Biochemist: An arginine on a loop stands out in this patch of helices and strands. It belongs to our target, a MarR family transcriptional regulator from Alphaproteobacteria.

The target sequence is: MSDAAESRAEYRLDDQIGYVLRRVTQRHLAIFAAHIPEVTTTQFAVLARLAEVGPLSQNQLGRATAMDAATIKGVVDRLARLDYVATAADTEDRRRLTVSLTDSGAALFAARAATALAVSGETLAPLTPDEQSQLLTLLARLT

The starting binder, an antibody Fv, is: VH: EVQLVESGGGLIQPGGSLRLSCAASGFTSDYPDMSWVRQAPGKGLEWVSVINITDSLYYADSVKGRFTISRDNSKNTLYLQMSSLRAEDTAVYYCARGRGRTFQYWGQGTMVTVSS VL: DIQMTQSPFTLSASVGDRVTITCRASQSIVISVNWYQQKPGKAPKLLIYASDTLASGVPSRFSGSESGTDFTLTISSLQPEDFATYYCQQAMSYPVTFGQGTKVEIK

Folding the sequences together gives this model.
């Protein structure tokens, strides 16, 4: 029998990890947008990190949210346009430009944090609690 | 000038209860996360509890179920209600304030001694 | 839980020396280590946040860095006022955890 025909599983797109992850991601993004229309998931992640750590440079924010330089710049610019973040020279060190939450950005994060947790629960809802815990553990091992 | 002042420490017997207070002054809204961090005599720092920007409460495992953190925003005051106290709870208790899990400002601490 | 293993426990150095204190995280963490200085009888003082950012009013001889799970506090030229105990702290997740501390002794 031929090596290729007998020894290989058929390539099926539906079985590929990249495609499966894309479908799961699209489900999560749709659920998030339905409940938190003010910002995208990446924009909300930036707000969360600023609430957790305090003012950061754009480069530090990119590292803290797993975004490249172009992506984090676009996210910060959009959040600034929405008045959820501000960029400024540090009043004590003028050489540093930092991104910080505005009052409205902090209020949005505080108001929506519980909703964001519920969104995660809805994304995982087709799974049992044991399966949810196992899935998150296995996914963390892939990062 | 920002200032944090703890009070309510003292000597207490095992199994007793004590309430710590931390009065804040001079703060703006910039540092919403309020925490208790303790230090046993001659030992390192141990985080105890937080009430964060979303009003979520978290506790170290060593105190969970025995300690309750709360705040009164009208009095600008943070509280730690301690019950079922043990000898290993003996420490200086610091009030700390900051953003997220960063402790930018600290009080001077109040001593709690749990001893027969 | 994320454990922070700090070394050395005690460090003896002369004024002007370059001093390095290391903290190792039990898990991968990013931009989430703080450093504190504590002098005898005093509350801790924040030196470094976000792994490498100097807190307000902290002298530039202090610096922080990260590489993998290793986090480093460096004092480029030790001064007499730097006699203190130094703590690292992970800020990635609850429970918040500190290193065991490094006592820096100066002559």
């Amino acid at each position: 029998m031929s090596d290729a025909a007998e020894s290989r599983a058929e390539y099926r797109l539906d079985d590929q990890i990249g495609y499966v992850l894309r479908r799961v991601t699209q489900r999560h993004l749709a659920i998030f947008a339905a409940h938190i229309p003010e910002v995208t998931t990446t924009q909300f992640a930036v707000l969360a990190r600023l609430a957790e750590v305090g003012p950061l440079s754009q480069n530090q924010l990119g590292r803290a949210t797993a975004m490249d330089a172009a992506t984090i710049k676009g996210v910060v610019d959009r959040l600034a346009r929405l008045d959820y973040v501000a960029t400024a020279a540090d009043t004590e060190d003028r050489r540093r430009l930092t991104v910080s939450l505005t009052d409205s950005g902090a209020a949005l994060f505080a108001a929506r944090a519980a909703t964001a947790l519920a969104v995660s629960g809805e994304t995982l809802a087709p799974l049992t609690p044991d399966e949810q815990s196992q899935l998150l553990t296995l996914l963390a091992r892939l990062t | 000038e920002v200032q944090l002042v703890e009070s309510g420490g003292g000597l207490i017997q095992p199994g007793g209860s004590l309430r710590l207070s931390c009065a804040a002054s001079g703060f703006t809204s910039d540092y919403p996360d309020m925490s208790w961090v303790r230090q046993a005599p001659g030992k390192g720092l141990e985080w105890v509890s937080v009430i964060n920007i979303t009003d979520s409460l978290y506790y170290a495992d060593s105190v969970k179920g025995r300690f309750t953190i709360s705040r009164d925003n009208s009095k600008n005051t943070l509280y730690l209600q301690m019950s079922s106290l043990r000898a290993e709870d003996t420490a200086v208790y610091y009030c700390a304030r900051g953003r997220g899990r960063t402790f930018q400002y600290w009080g001077q601490g109040t001593m709690v001694t749990v001893s027969s | 839980d994320i454990q922070m293993t700090q070394s050395p426990f005690t460090l003896s150095a002369s004024v002007g020396d370059r001093v390095t204190i290391t903290c190792r995280a039990s898990q991968s963490i990013v931009i989430s280590v703080n450093w504190y200085q504590q002098k005898p009888g005093k509350a801790p003082k924040l030196l470094i946040y976000a792994s490498d950012t100097l807190a307000s009013g902290v002298p530039s001889r202090f610096s922080g860095s990260e590489s993998g799970t290793d986090f480093t506090l460096t004092i480029s030229s030790l001064q007499p006022e730097d006699f203190a105990t130094y703590y690292c702290q992970q800020a990635m997740s609850y429970p918040v955890t500190f290193g065991q501390g490094t006592k820096v002794e100066i002559k």

Structural biologist: All structures and outcomes here are computed rather than measured, and real binding may differ. HC and LC mark the binder's heavy and light chains, each numbered sequentially. Every step modifies the template, meaning the best design so far.

Biochemist: The first step is LC p.Leu54Asn, in CDR-L2. Is this variant predicted to bind more tightly or more loosely than the template?

Structural biologist: The starting design has no reliable placement on the target, so the leucine's partners are unknown. Predicted binding is about the same, and the template stays. The asparagine makes no consistent target contact, which may be why it matters little.

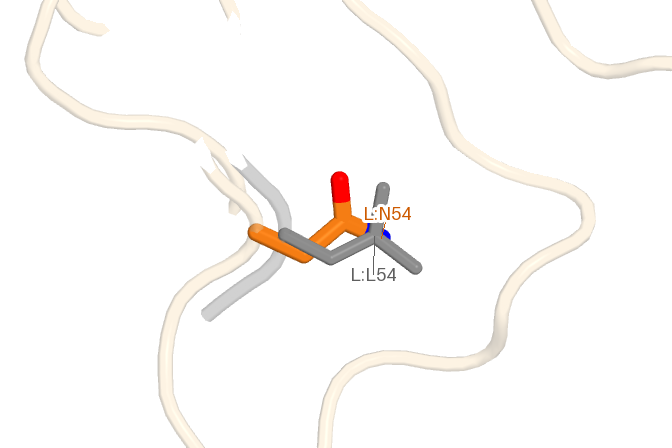
LC p.Leu54Asn is shown with the old side chain gray and the new one orange; target residues, blue in close-ups, are too distant to appear. In every panel, a dashed line is a polar contact in that particular model; the discussion ignores those that don't recur across predictions.

Biochemist: Categorise the predicted effect of HC p.Ser29Ile, in CDR-H1: affinity-enhancing, reducing or neutral.

Structural biologist: The serine has no assignable contacts. The mutation is predicted to reduce affinity and is dropped. The variant cannot be placed confidently either, though losing a small hydroxyl side chain may be the cost.

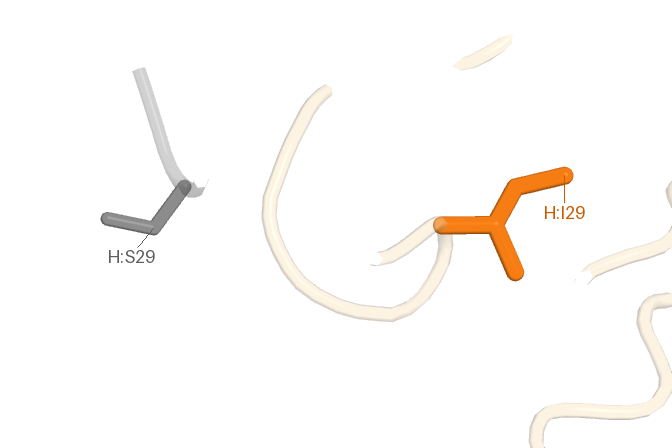
HC p.Ser29Ile is shown with the old binder overlaid on the new pose and no target residue in range.

Biochemist: How does HC p.Gly100Arg, in CDR-H3, affect the computed thermodynamic favourability of binding?

Structural biologist: What the glycine touches is unclear. Computed favourability goes down, and the arginine's position is uncertain. Glycine permits backbone shapes that other residues resist, and this loop may need one.

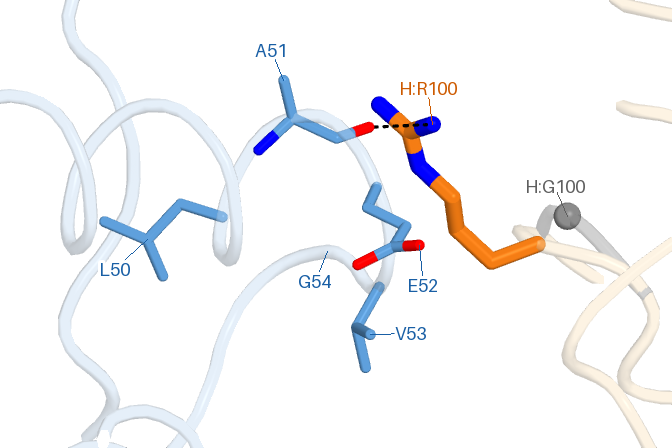
HC p.Gly100Arg is overlaid beside target residues Leu50 to Gly54.

Biochemist: With HC p.Arg99Tyr + LC p.Ala50Met + LC p.Leu54Phe, across CDR-H3 and CDR-L2, is binding expected to go down?

Structural biologist: None of the old residues has a defined partner. Yes, predicted binding goes down. With three mutations and no trustworthy pose, I cannot single out a cause.

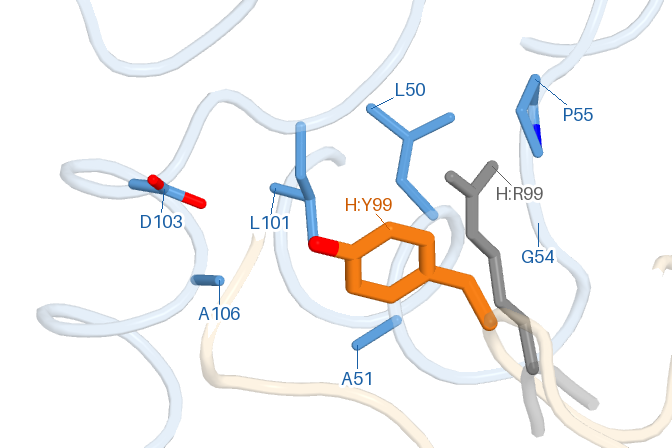
HC p.Arg99Tyr appears with target residues including Gly54, Pro55 and Leu101.

Biochemist: If HC p.Arg99Tyr + HC p.Gly100Tyr + LC p.Ser56Tyr goes into those same loops, is the modelled complex more or less stable?

Structural biologist: The original contacts are again unresolved. The modelled complex is less stable, so the template stands. Tyrosines often serve antibody interfaces well, but these three produce no convincing arrangement.

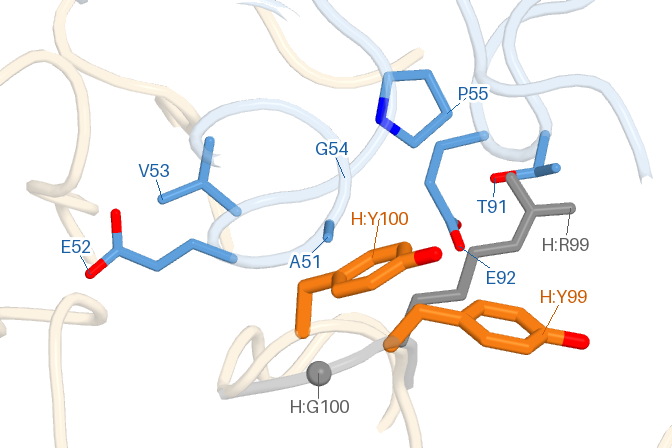
HC p.Arg99Tyr + HC p.Gly100Tyr is overlaid near target residues Ala51 to Pro55, Thr91 and Glu92.

Biochemist: Does LC p.Ala50Leu, in CDR-L2, bring about stronger predicted binding?

Structural biologist: The alanine's neighbours on the target are undetermined. No, predicted binding weakens. There are no dependable new contacts to inspect, but the position may have little room for a larger side chain.

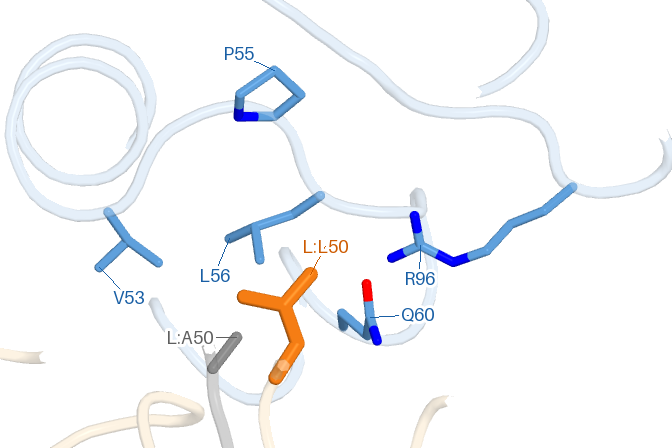
LC p.Ala50Leu appears with target Val53, Pro55, Leu56, Gln60 and Arg96.

Biochemist: Take HC p.Ile53Trp + HC p.Arg99Val + LC p.Val30Gln, in CDR-H2, CDR-H3 and CDR-L1. Is computed binding tighter or looser?

Structural biologist: I cannot name partners for the outgoing residues. Binding is predicted to be looser, and all three mutations are discarded. The binder's orientation remains uncertain, so contacts offer no explanation.

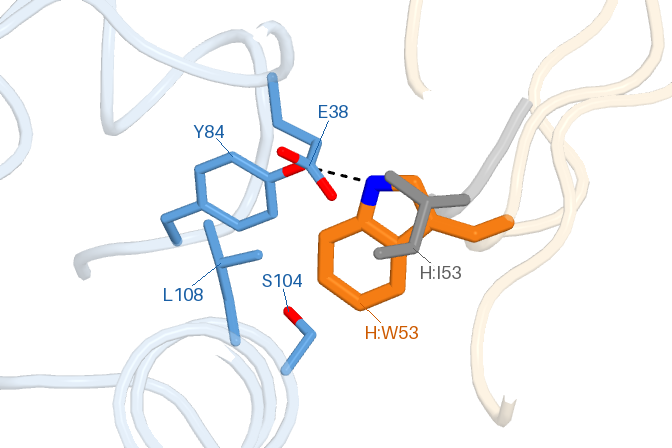
HC p.Ile53Trp is overlaid near target Glu38, Tyr84, Ser104 and Leu108.

Biochemist: How would you classify LC p.Ala50Arg for expected affinity?

Structural biologist: This is the same unplaced CDR-L2 alanine. The mutation is affinity-reducing in the model, with no settled pose. Greasy leucine and charged arginine both fare worse alone, which suggests that size is the problem.

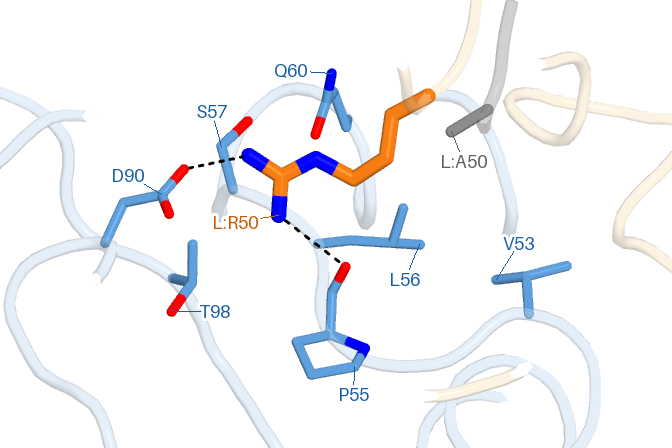
LC p.Ala50Arg appears with target residues including Leu56, Gln60 and Asp90.

Biochemist: What happens to computed favourability with HC p.Thr54Ser + HC p.Arg99Phe + LC p.Ser56Thr?

Structural biologist: Those sit in CDR-H2, CDR-H3 and CDR-L2, without established contacts. Predicted favourability falls. Exchanging arginine for an aromatic ring is the biggest chemical change, but the pose is unreliable and the two conservative swaps could also contribute.

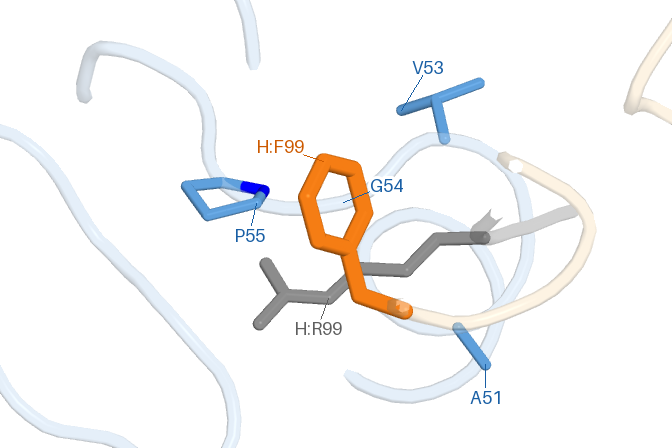
HC p.Arg99Phe appears with target Ala51, Val53, Gly54 and Pro55.

Biochemist: After HC p.Gly100Thr, does predicted binding drop?

Structural biologist: That CDR-H3 glycine still has no known partner. Yes, binding is expected to drop, and the threonine cannot be located with confidence. Two quite different side chains now lose to glycine, consistent with a need for flexibility or a tight space.

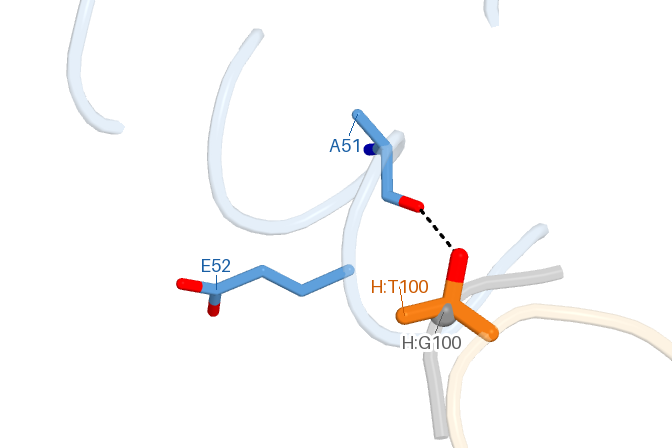
HC p.Gly100Thr appears beside target Ala51 and Glu52.

Biochemist: Would HC p.Ser29Asp make the modelled complex more or less stable?

Structural biologist: The CDR-H1 serine's contacts remain an open question. The computed complex is less stable, and its geometry is doubtful. Since polar aspartate loses as isoleucine does, the position may prefer something both small and neutral.

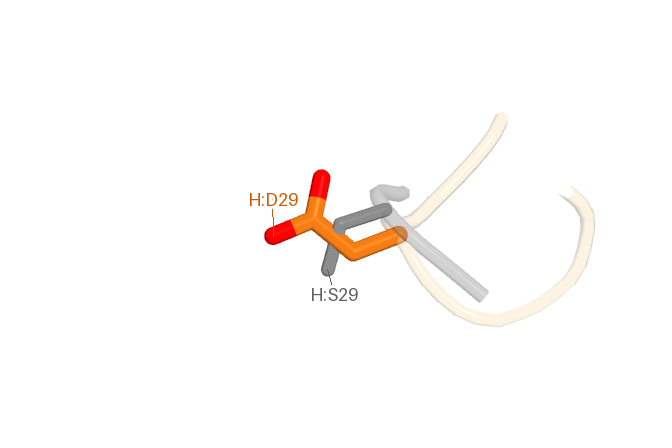
HC p.Ser29Asp is shown in overlay, with no target residue near enough to draw.

Biochemist: Is HC p.Arg99Gly + HC p.Arg101Thr + LC p.Val30Arg expected to give stronger binding than the template?

Structural biologist: That removes two arginines from CDR-H3 and adds one to CDR-L1, all at positions with unmapped contacts. No, modelled binding weakens. Without a credible pose, I cannot separate the effects of charge and loop shape.

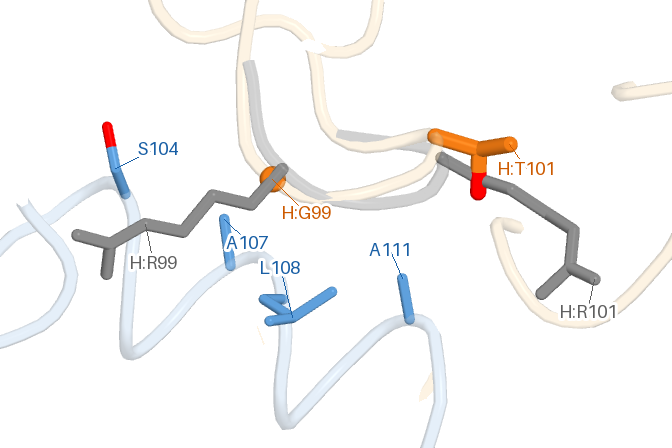
HC p.Arg99Gly + HC p.Arg101Thr is overlaid near target Ser104, Ala107, Leu108 and Ala111.

Biochemist: Does LC p.Ile31Gln, in CDR-L1, tighten or loosen modelled binding?

Structural biologist: The template is still the starting design, so the isoleucine's partners are uncertain. Predicted binding loosens, and no clear placement emerges. A polar amide may be a poor substitute for a branched hydrophobic surface here.

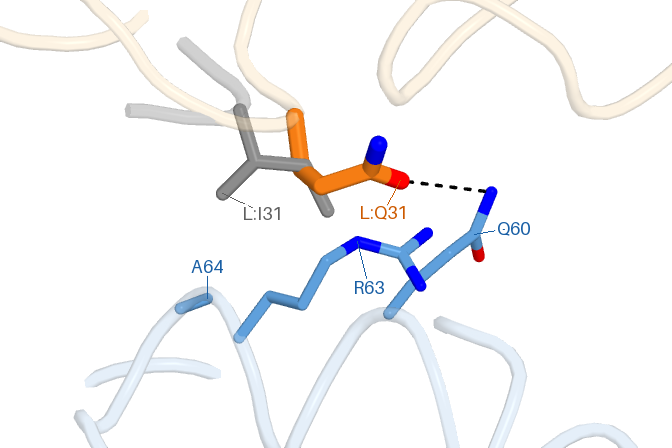
LC p.Ile31Gln appears with target Gln60, Arg63 and Ala64.

Biochemist: Categorise HC p.Arg99Gln + LC p.Ser51Thr + LC p.Met92Phe, in CDR-H3, CDR-L2 and CDR-L3.

Structural biologist: The three old residues have no contacts I can trust. The combination is predicted to be strongly affinity-enhancing and becomes the template. There is now a defined pose. HC Gln99 hydrogen-bonds to the backbone of target Leu101, LC Thr51 hydrogen-bonds to target Gln60, and LC Phe92 just grazes target Arg49 and Val53. Hydrogen bonds at two separate spots may fix the binder's orientation, but no single mutation can take the credit.

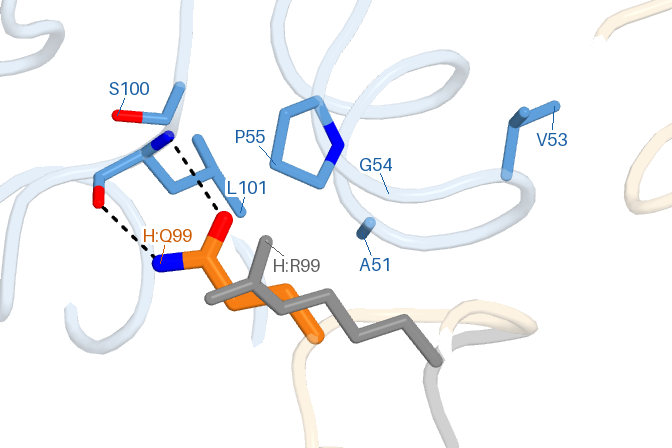
HC p.Arg99Gln appears with target residues including Gly54, Pro55, Ser100 and Leu101.

Biochemist: How does LC p.Phe92Trp affect the predicted favourability of binding?

Structural biologist: That CDR-L3 phenylalanine only brushes target Arg49 and Val53. Computed favourability goes up, and the mutation is kept. Tryptophan rests against both residues and target Ala64, probably because its larger ring system spans a surface that phenylalanine hardly reaches.

Other contacts shift too. LC Ile31 gains packing against target Gln60, Arg63 and Ala64, while LC Val30 loses its packing against target Arg63 and HC Thr102 loses a hydrogen bond to the target Val53 backbone. The benefit may therefore include some resettling of the interface.

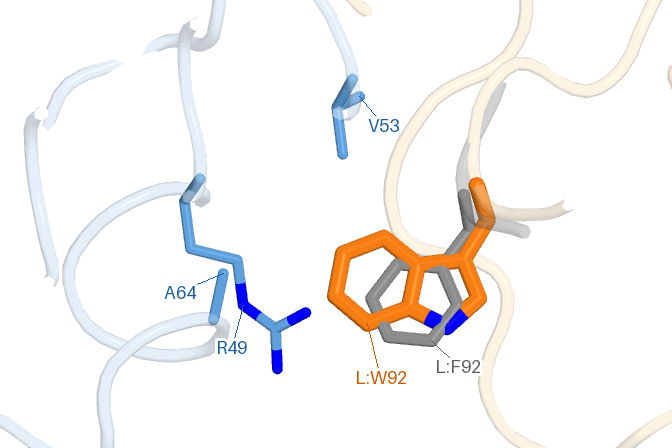
LC p.Phe92Trp appears with target Arg49, Val53 and Ala64.

Biochemist: Which design is best overall?

Structural biologist: The one carrying HC p.Arg99Gln + LC p.Ser51Thr + LC p.Met92Trp relative to the start. Its predicted binding is far better than the starting design's, with moderate confidence in the interface.

Its sequence is: VH: EVQLVESGGGLIQPGGSLRLSCAASGFTSDYPDMSWVRQAPGKGLEWVSVINITDSLYYADSVKGRFTISRDNSKNTLYLQMSSLRAEDTAVYYCARGQGRTFQYWGQGTMVTVSS VL: DIQMTQSPFTLSASVGDRVTITCRASQSIVISVNWYQQKPGKAPKLLIYATDTLASGVPSRFSGSESGTDFTLTISSLQPEDFATYYCQQAWSYPVTFGQGTKVEIK

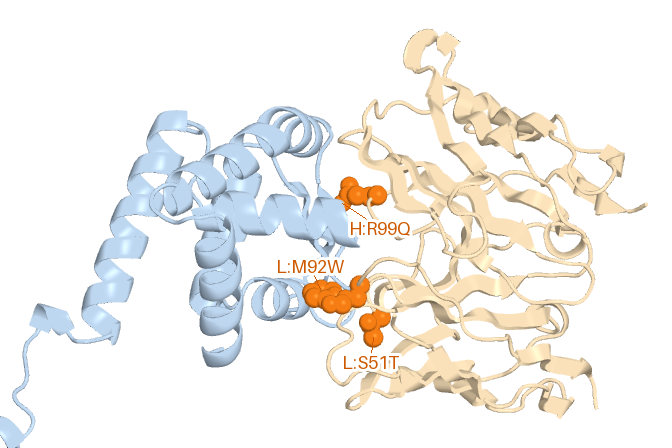
The whole final complex shows the target in pale blue, the binder in pale orange and the side chains that differ from the start as orange spheres.

Biochemist: So what does this target want from a binder?

Structural biologist: The predictions favor hydrophobic packing framed by hydrogen bonds and salt bridges. On the light chain, that means a large aromatic, LC Trp92, against target Arg49, Val53 and Ala64, and a branched hydrophobe, LC Ile31, along the helix bearing target Gln60. That glutamine hydrogen-bonds to LC Thr51 and to the backbones of LC Ile31 and LC Ala50, while the small alanine also fits against target Leu56. Acidic side chains meet two target arginines: LC Asp52 pairs with Arg96, the loop arginine, and framework LC Glu66 with Arg63.

On the heavy chain, the model favors a neutral amide, HC Gln99, lying over target Gly54 and Pro55 and bonding to the target Leu101 backbone. HC Arg101 bonds to the backbone of target Glu52 and Val53. HC Tyr31, Ile53 and Thr54 cover the helical face around target Ala106 and Phe109, and HC Ser29 hydrogen-bonds to target Asp103. Several of these contacts, including both salt bridges, are never probed by a mutation, so their importance is inferred from the pose.

The predictions argue against bulk at LC Ala50, replacing HC Gly100, a polar amide at LC Ile31, and a greasy or acidic residue at HC Ser29, whose neighbour HC Asp30 already sits near the like charge of target Asp103. Those comparisons all come from the uncertain starting pose, but the best design keeps all four residues.